# Editing a nanobody against a Knr4/Smi1-like protein

How does a binder grip a surface made of charged helices and mostly polar loops? Water already satisfies many of the groups on such a surface, so a binder has to replace the hydrogen bonds it displaces while finding something nonpolar to cover. That was the problem posed by this site on a Knr4/Smi1-like domain-containing protein from Stenotrophomonas.

Target sequence: MGMQPFAEWYPDSPLADVARRALTGTLDWCGVPGASEQAIVDAEKRLGVRLPKSYRDFLKVSNGFAMPGRFIDILLPVELIRPFGQDNEEIVQIRRELVVDPVVEAFEYHLDRAIQVSGTPQMGDDFILLDTHHSTALNECDAHLYSRVDIDWYASFAHLMAEKATFNL

Starting nanobody (VHH): QLQLVESGGGLVQAGGSMRLSCAASGTLTIYLMGWHRQAPGKQRELVAKIDDVGAVYDDSVKGRFTISRDNTKNTVYLQMNSLKVEDTAVYYCAAVADDDTDTEYWGQGTQVTVSS

Structure prediction before any mutation:
């Protein structure tokens, strides 16, 4: 387990209690009440971008989710999502230095602005990142699974979750 | 229902300018409008989008293209300056309606060809 428990970092979050209990393996449902429309709007204004439809739909069902033992352990509450560069400056710099053509490899060159929607800050090998600057549909955006060795592309948050993480909504 | 009509495409020399317009007709409230483009043999990609939060641009067009919206006419504009041959594509207007499913509507596309 390369990731610190969410409950240690954010003990006052409603998800903290769920994350703690989920580690025992006894919960059927590892979510929390959905985010209000206002909470989502507040996050969008803080981030300066609108969140994609599939991710907004998820947040309205559950404002975060705990998946211990899975590839991604924690989906963050909407109040805690942030630009990836906020807590991952070294990773951003390393990936940027590997880019040959910043226009062709725009996501990798601008990794700092991707929206981190999973993982505990300062402690994660794997992240779900939303690329709000690229999409094939207007109300979605590309989603990426960042791992220690690769960055995998998906057409949306929903496509990523369907392939890499399974849970009932 | 919502219908989108693009206008303004055509042939232009590299370094030139062109303005695309897209008017939405219908009674639905629209909260997001934008432009995608598709070059031959490539996947359709976002060029720019705009809502009440702000505007977002693909990095290949930032600084050269400007998106704007006239909410009183439900019309979005794309001002394209300093055009390059690689901007050659079919440009599609798109809008997301405020309905039960956030339905996404697309125009039929307009060809933009940039010659060297």
């Amino acid at each position: 387990m390369g990731m610190q428990p969410f409950a240690e970092w954010y003990p006052d979050s409603p998800l903290a209690d769920v994350a703690r209990r989920a580690l025992t393996g006894t919960l059927d449902w590892c979510g929390v009440p959905g985010a209000s429309e206002q909470a989502i709007v507040d996050a969008e204004k803080r981030l300066g971008v609108r969140l994609p439809k599939s991710y907004r739909d998820f947040l309205k069902v559950s404002n975060g989710f705990a998946m211990p033992g899975r590839f991604i352990d924690i989906l963050l509450p909407v109040e805690l999502i942030r630009p990836f560069g906020q807590d991952n400056e070294e990773i951003v710099q390393i990936r940027r230095e590997l880019v040959v053509d910043p226009v062709v490899e725009a996501f990798e060159y601008h990794l700092d602005r991707a929206i981190q929607v999973s993982g505990t800050p300062q402690m994660g090998d794997d992240f779900i990142l939303l690329d709000t600057h690229h999409s094939t549909a207007l109300n979605e955006c590309d989603a990426h699974l960042y791992s220690r060795v690769d960055i995998d592309w998906y057409a949306s948050f929903a496509h990523l979750m369907a392939e890499k993480a399974t849970f009932n909504l | 229902q919502l219908q989108l009509v693009e206008s303004g495409g055509g042939l232009v020399q590299a370094g030139g300018s062109m303005r695309l317009s897209c008017a939405a007709s219908g009674t639905l409230t629209i909260y997001l409008m934008g432009w995608h483009r598709q070059a031959p043999g490539k996947q359709r990609e976002l060029v720019a989008k705009i809502d009440d939060v702000g505007a977002v641009y693909d990095d290949s067009v930032k600084g050269r293209f400007t998106i704007s919206r006239d909410n009183t006419k439900n019309t979005v504009y794309l001002q394209m300056n300093s055009l390059k041959v690689e901007d050659t594509a079919v440009y599609y207007c798109a809008a997301v309606a405020d309905d039960d499913t956030d339905t996404e509507y697309w125009g039929q596309g307009t060809q933009v060809t940039v010659s060297s």

All structures and effects on binding here are a model's predictions, not measurements. Residues are numbered sequentially along each chain, not by an antibody scheme.

In the starting model, the nanobody's framework and its binding loops, the CDRs, met the target loop running from His133 to Asn139, with further contacts around target Arg50 and Lys53. Each candidate was built on and compared with the best design so far, called the template.

## V56D

Binder Val56, in CDR2, rested against target His133. Predicted binding was impaired under V56D, and the template stayed unchanged. The aspartate found no steady partner, and binder Leu32, Lys49 and Val53 lost some packing, although new contacts formed elsewhere. A carboxylate probably offered the histidine ring a poorer surface than valine had.

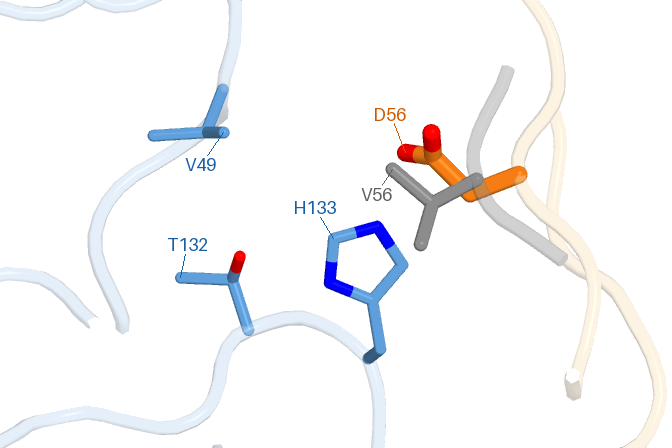
V56D near target Val49, Thr132 and His133, with the old side chain in gray, the new one in orange and target residues in blue. Here and below, any dashes link polar atoms that lie close in one sampled model; the description keeps to bonds found in a majority of the models.

## L32I, V96T and T101F

Binder Leu32 in CDR1 and Val96 in CDR3 both lay against target Leu138 and Asn139, while Thr101 in CDR3 grazed target Lys53. With these edits introduced, predicted affinity fell sharply. The model could not place the binder reliably, so no contacts explained the loss and no single edit could be blamed.

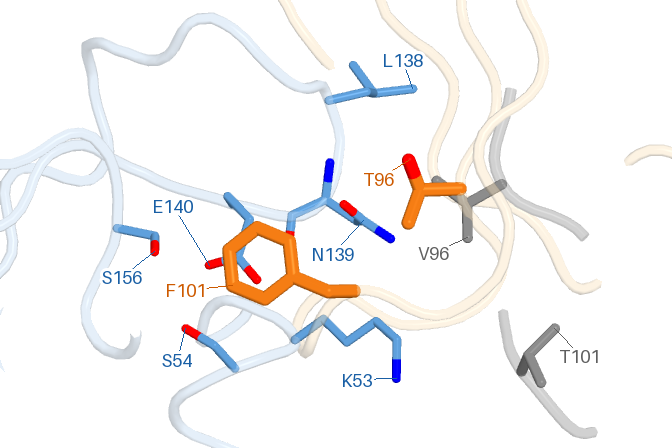
T101F and V96T overlaid on the template's pose, near target Lys53, Leu138 and Asn139.

## Y31F, A94I and T101S

Binder Tyr31 in CDR1 leaned on target Arg50, Ala94 in CDR3 touched target Leu138, and binder Thr101 made only its glancing contact. Together, the edits were a large predicted loss for binding. No dependable complex emerged. Isoleucine may have crowded the target leucine, but it was never tested alone.

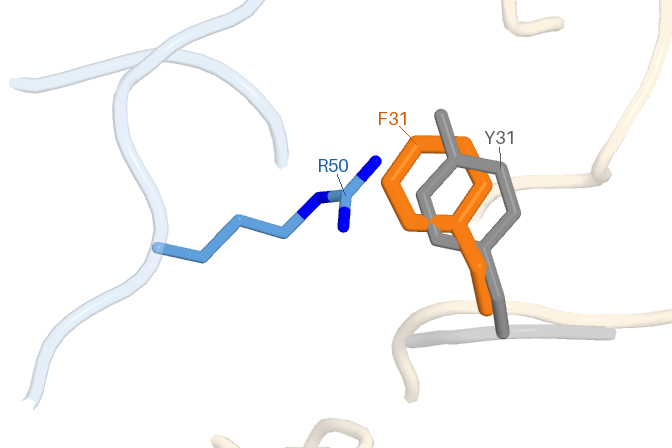
Y31F overlaid on the template's pose beside target Arg50.

## E104T

Binder Glu104, in CDR3, lay along target Ala137 and Leu138 and hydrogen-bonded to the Leu138 backbone. Were the binder to take on E104T, the model indicated, the result would be a severe loss of binding. The binder's position became uncertain. Short, branched threonine plausibly could not reach the backbone as glutamate had.

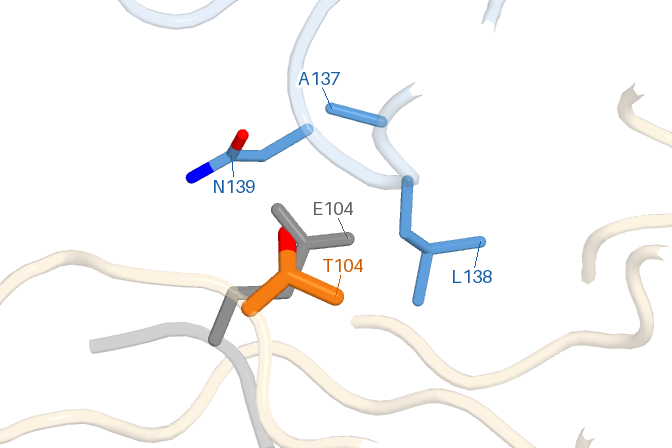
E104T overlaid on the template's pose, with target Ala137, Leu138 and Asn139.

## D51N, V96G and T101R

Binder Asp51 in CDR2 brushed target Arg50. In CDR3, Val96 covered part of target Leu138 and Asn139, and Thr101 skimmed target Lys53. When modeled, this combination appeared to impair binding greatly. It gave no trustworthy pose. Glycine may have removed packing and loosened CDR3, though both accompanying edits altered charge and could also have mattered.

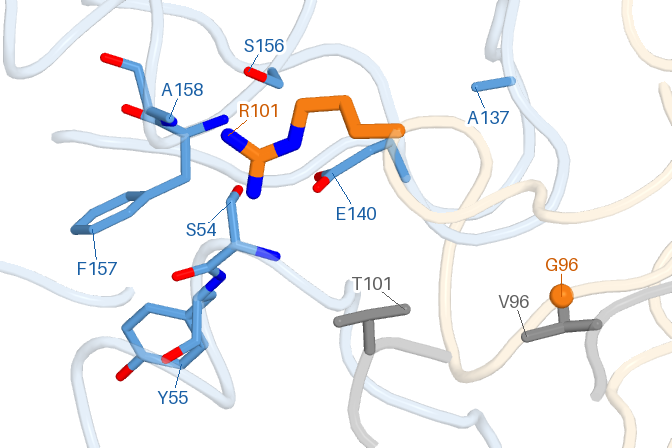
V96G and T101R overlaid on the template's pose, among target residues including Ser54, Ala137 and Glu140.

## E104L

This candidate put leucine in place of binder Glu104, the residue bonded to the backbone of target Leu138. The mutant's predicted binding was greatly diminished, with no reliable placement on the target. Leucine can pack, but its side chain cannot accept a hydrogen bond, suggesting that nonpolar contact alone was insufficient here.

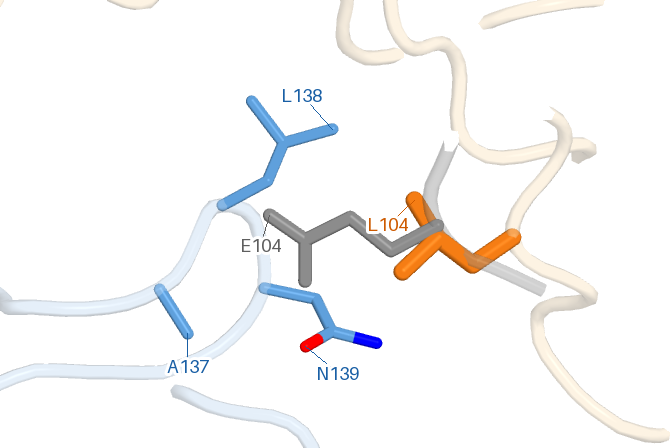
E104L beside target Ala137, Leu138 and Asn139.

## Y31S, D58G and T101K

The template was still the starting design. Its Tyr31 touched target Arg50, its Asp58 in CDR2 hydrogen-bonded to target His134, and its Thr101 just reached target Lys53. Under these edits, predicted binding improved, and the candidate became the template.

Binder Ser31 had no steady contact, Gly58 only grazed target His133, and binder Lys101 settled against target Lys53. Elsewhere, binder Lys49 gained a hydrogen bond to the target's Leu138 backbone, binder Asp51 formed a salt bridge with target Arg50, and binder Gln43 met target Trp153. Binder Val53 and Val96 lost some packing. The smaller residues may have let the nanobody reseat, but this candidate could not apportion the credit.

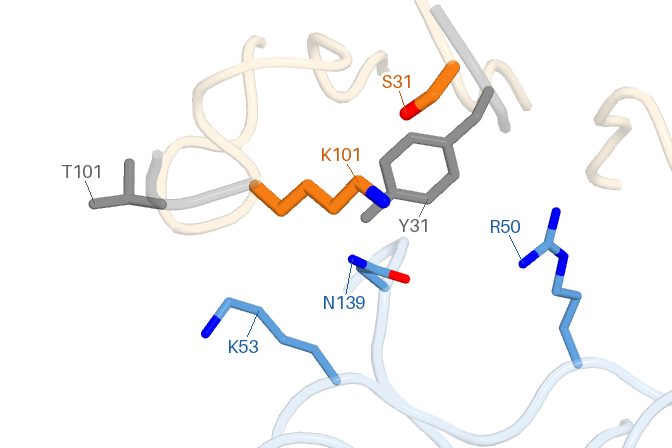
T101K and Y31S with target Arg50, Lys53 and Asn139.

## D102P

In the new template, binder Asp102 in CDR3 formed a salt bridge with target Lys53, while sitting near the like charge of target Asp57. With D102P introduced, computed affinity fell. Proline scarcely reached the lysine, although binder Val96 regained contact with target Leu138. Losing the salt bridge, or constraining the loop, probably outweighed any relief from repulsion.

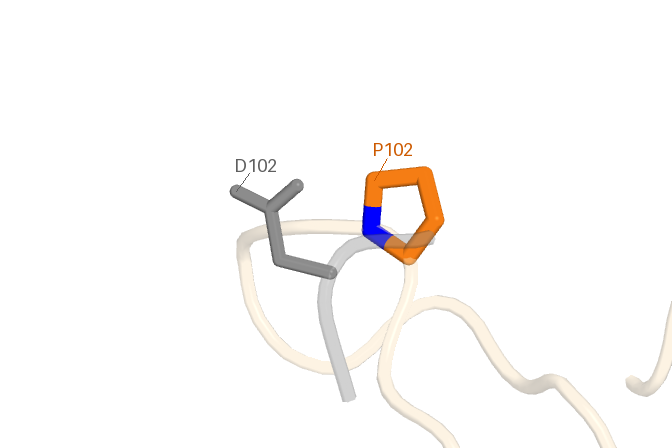
D102P with the template overlaid on the new pose and no target residue close enough to draw.

## G58D

This edit restored aspartate at binder position 58, where glycine lightly touched target His133. G58D was a predicted loss for binding, so glycine stayed. The hydrogen bond to target His134 returned, but the binder's framework lost hydrogen bonds from His36 to target Ser135 and from Arg44 to the target's Thr136 backbone, along with the Gln43 contact. The reversal showed that glycine contributed in its own right, perhaps by letting the framework sit more comfortably.

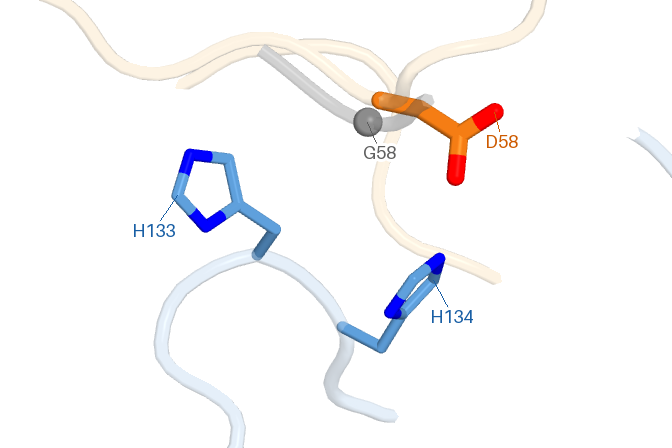
G58D beside target His133 and His134.

## E104Y

Binder Glu104 now hydrogen-bonded to the backbone of both target Leu138 and Asn139. Were tyrosine to replace it, the expected result would be a large loss of binding. The model found no convincing arrangement. With small polar, aliphatic and aromatic replacements all faring badly, glutamate's combination of reach and charge seemed to be what mattered.

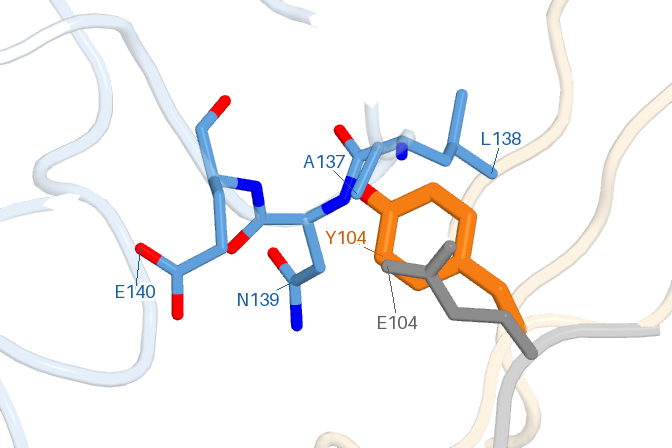
E104Y overlaid on the template's pose, along target Ala137 to Glu140.

## L32E

Binder Leu32 nestled against target Leu138 and Asn139. Modeling L32E suggested that it strongly impaired binding. Glutamate kept only the Leu138 contact. Despite some gains elsewhere, binder His36 lost its hydrogen bond to the target's Ser135 backbone, and binder Asp51 lost its salt bridge. Pulling a carboxylate away from water to lie against leucine was probably costly.

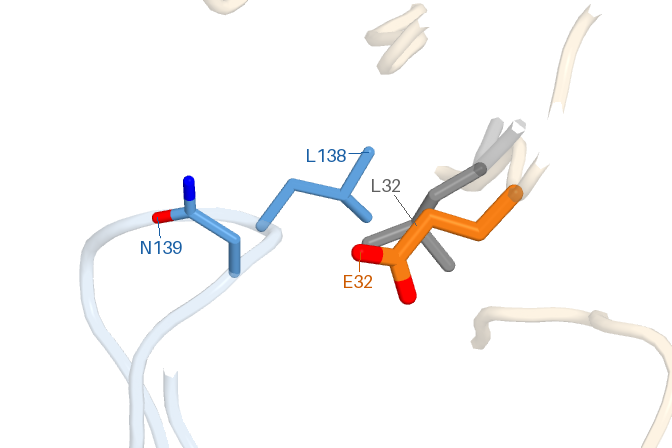
L32E beside target Leu138 and Asn139.

## V53Y

Binder Val53, in CDR2, by now made only marginal contact with target Arg50. In the V53Y mutant, predicted binding was enhanced, and this became the template. Tyrosine spread across target Glu44, Gly48, Val49 and Arg50. Binder Lys101 gained a salt bridge to target Glu37, while also approaching the positive target Arg56. The ring's broad coverage likely helped offset the salt bridges that binder Asp51 and Asp52 lost with target Arg50.

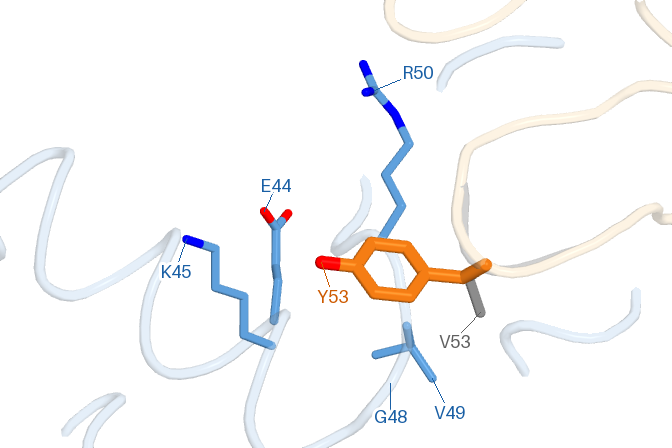
V53Y near target Glu44, Gly48, Val49 and Arg50, with the previous template overlaid on the new pose.

## K49E

Binder Lys49, in CDR2, lay against target Leu138 and hydrogen-bonded to the target's Ser135 and the backbone of its Ala137, Leu138 and Glu140. Under K49E, predicted binding was severely impaired. Glutamate only skimmed the loop, and a new contact between binder Trp106 and target Leu138 did not compensate. Lysine presumably donated hydrogen bonds to a cluster of oxygens, which a carboxylate would instead repel.

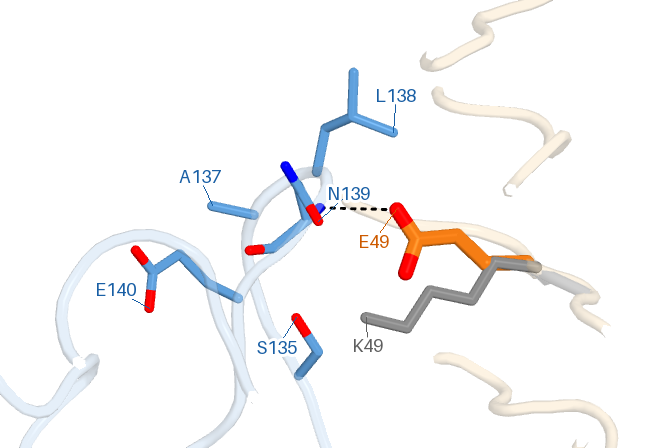
K49E with target Ser135 and Ala137 to Glu140.

## L32Q, Y53R and V56T

Binder Leu32 touched target Arg50, Leu138 and Asn139, binder Tyr53 covered the patch around target Gly48, and binder Val56 met target His133 and His134. With these edits introduced, modeled affinity dropped steeply.

Gln32 retained only target Leu138, and Thr56 left the histidines. Arg53 formed a salt bridge with target Glu44 but came close to target Arg50 and Arg56, while binder Lys101 lost its own salt bridge. Repulsion and reduced packing may both have contributed.

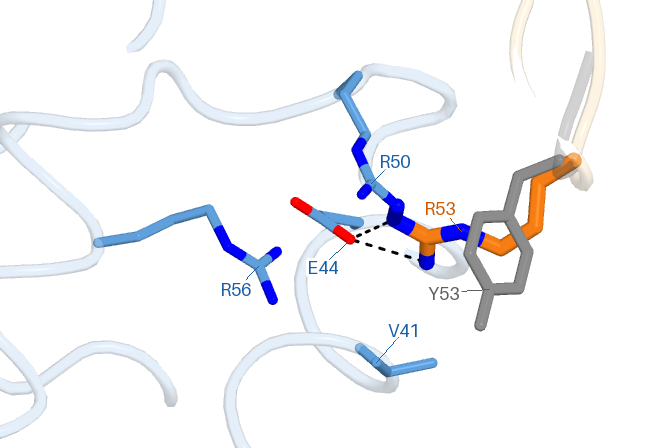
Y53R near target Glu44, Arg50 and Arg56, with the template overlaid on the new pose.

## Y53Q, V96M and D102E

Alongside the broadly packed binder Tyr53, this candidate changed Val96, which lightly touched target Arg50, Leu138 and Asn139, and binder Asp102, the partner of target Lys53. The combination was a large computed loss for binding.

Gln53 contacted only target Arg50, Met96 reached target Asn139, and Glu102 preserved the salt bridge. Binder Val56 and Lys101 lost their contacts with target His133 and Glu37, respectively. Removing the aromatic ring was a plausible cause, though not an isolated one.

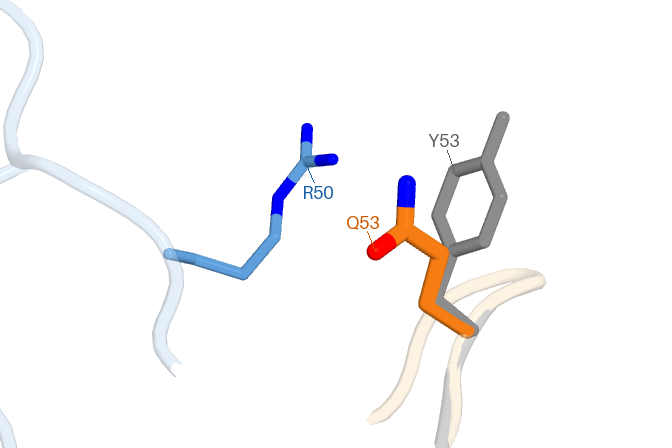
Y53Q beside target Arg50, with the template overlaid on the new pose.

## S31D, G34Y and V56T

In this template, binder Ser31 hydrogen-bonded to target Arg50, Gly34 in CDR1 sat just within reach of target Leu138, and binder Val56 lay against the two target histidines. Were the binder to take on these edits, the predicted result would be much weaker binding. No credible pose remained to explain why. Tyrosine may not have fitted in glycine's space, but that was only a guess.

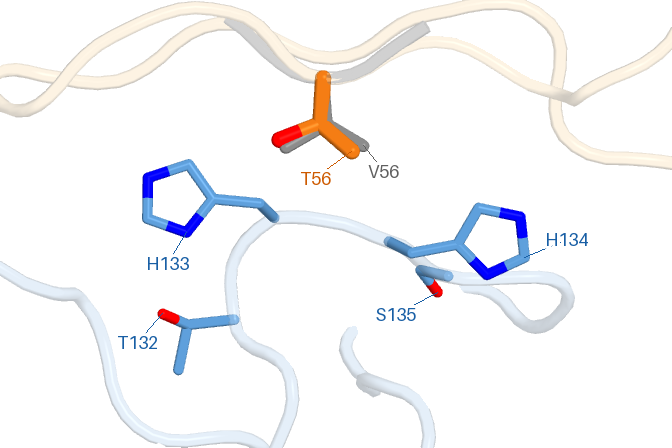
V56T beside target Thr132, His133, His134 and Ser135.

## K49H

Here histidine replaced binder Lys49, with its hydrogen bonds to the target loop between Ser135 and Glu140. As modeled, K49H appeared to impair binding, and the template was retained. Histidine merely brushed target Ser135 and Glu140, and binder Trp106 again met target Leu138. It probably lacked lysine's reach and dependable positive charge, while escaping the repulsion that may have made glutamate more damaging.

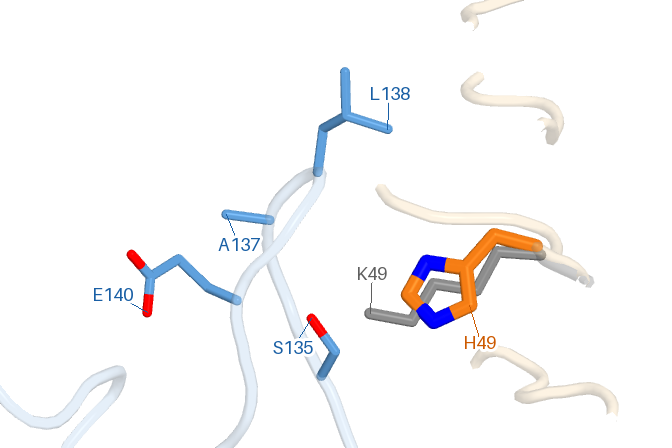
K49H with target Ser135, Ala137, Leu138 and Glu140.

## The design with Y31S, V53Y, D58G and T101K

The best design overall carried these four edits. It was predicted to bind far better than the starting nanobody, and its interface was modeled with confidence.

Final sequence: QLQLVESGGGLVQAGGSMRLSCAASGTLTISLMGWHRQAPGKQRELVAKIDDYGAVYGDSVKGRFTISRDNTKNTVYLQMNSLKVEDTAVYYCAAVADDDKDTEYWGQGTQVTVSS

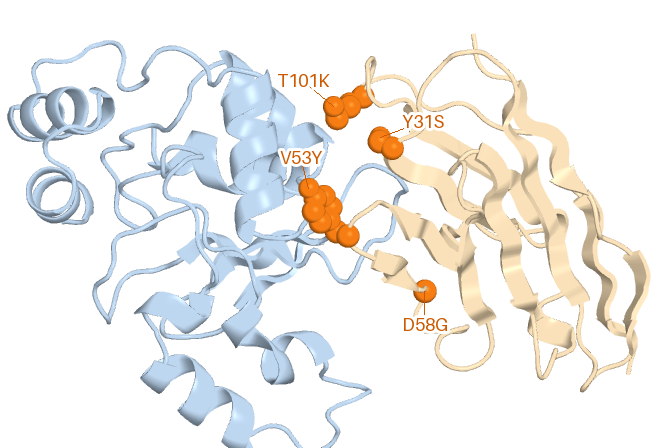
The whole final complex, with the target in pale blue, the binder in pale orange and side chains that differ from the start as orange spheres.

## What this target wants from a binder

The predictions favored surrounding target Leu138 with packing while satisfying the backbone nearby. On the binder, that meant nonpolar Leu32, a long, positive hydrogen-bond donor in Lys49, and Glu104. Every tested replacement of that glutamate was very costly, although in the final model it only rested against the leucine. Binder Val56 suited the target histidines, framework His36, Leu46 and Asp59 lined the same loop, and glycine was preferred to aspartate at binder position 58.

Around target Arg50, the predictions favored a broad aromatic side chain, tyrosine, at binder position 53. Binder Asp102 paired with target Lys53. Binder Ser31 and Lys101 made polar contacts with target Arg50 and Glu37, respectively, though neither edit was tested alone.

The predictions argued against acidic residues at binder positions 32, 49, 56 and 58, histidine at 49 and proline at 102. They also cautioned against judging an edit by one new hydrogen bond or salt bridge, since several candidates gained one and still lost predicted affinity.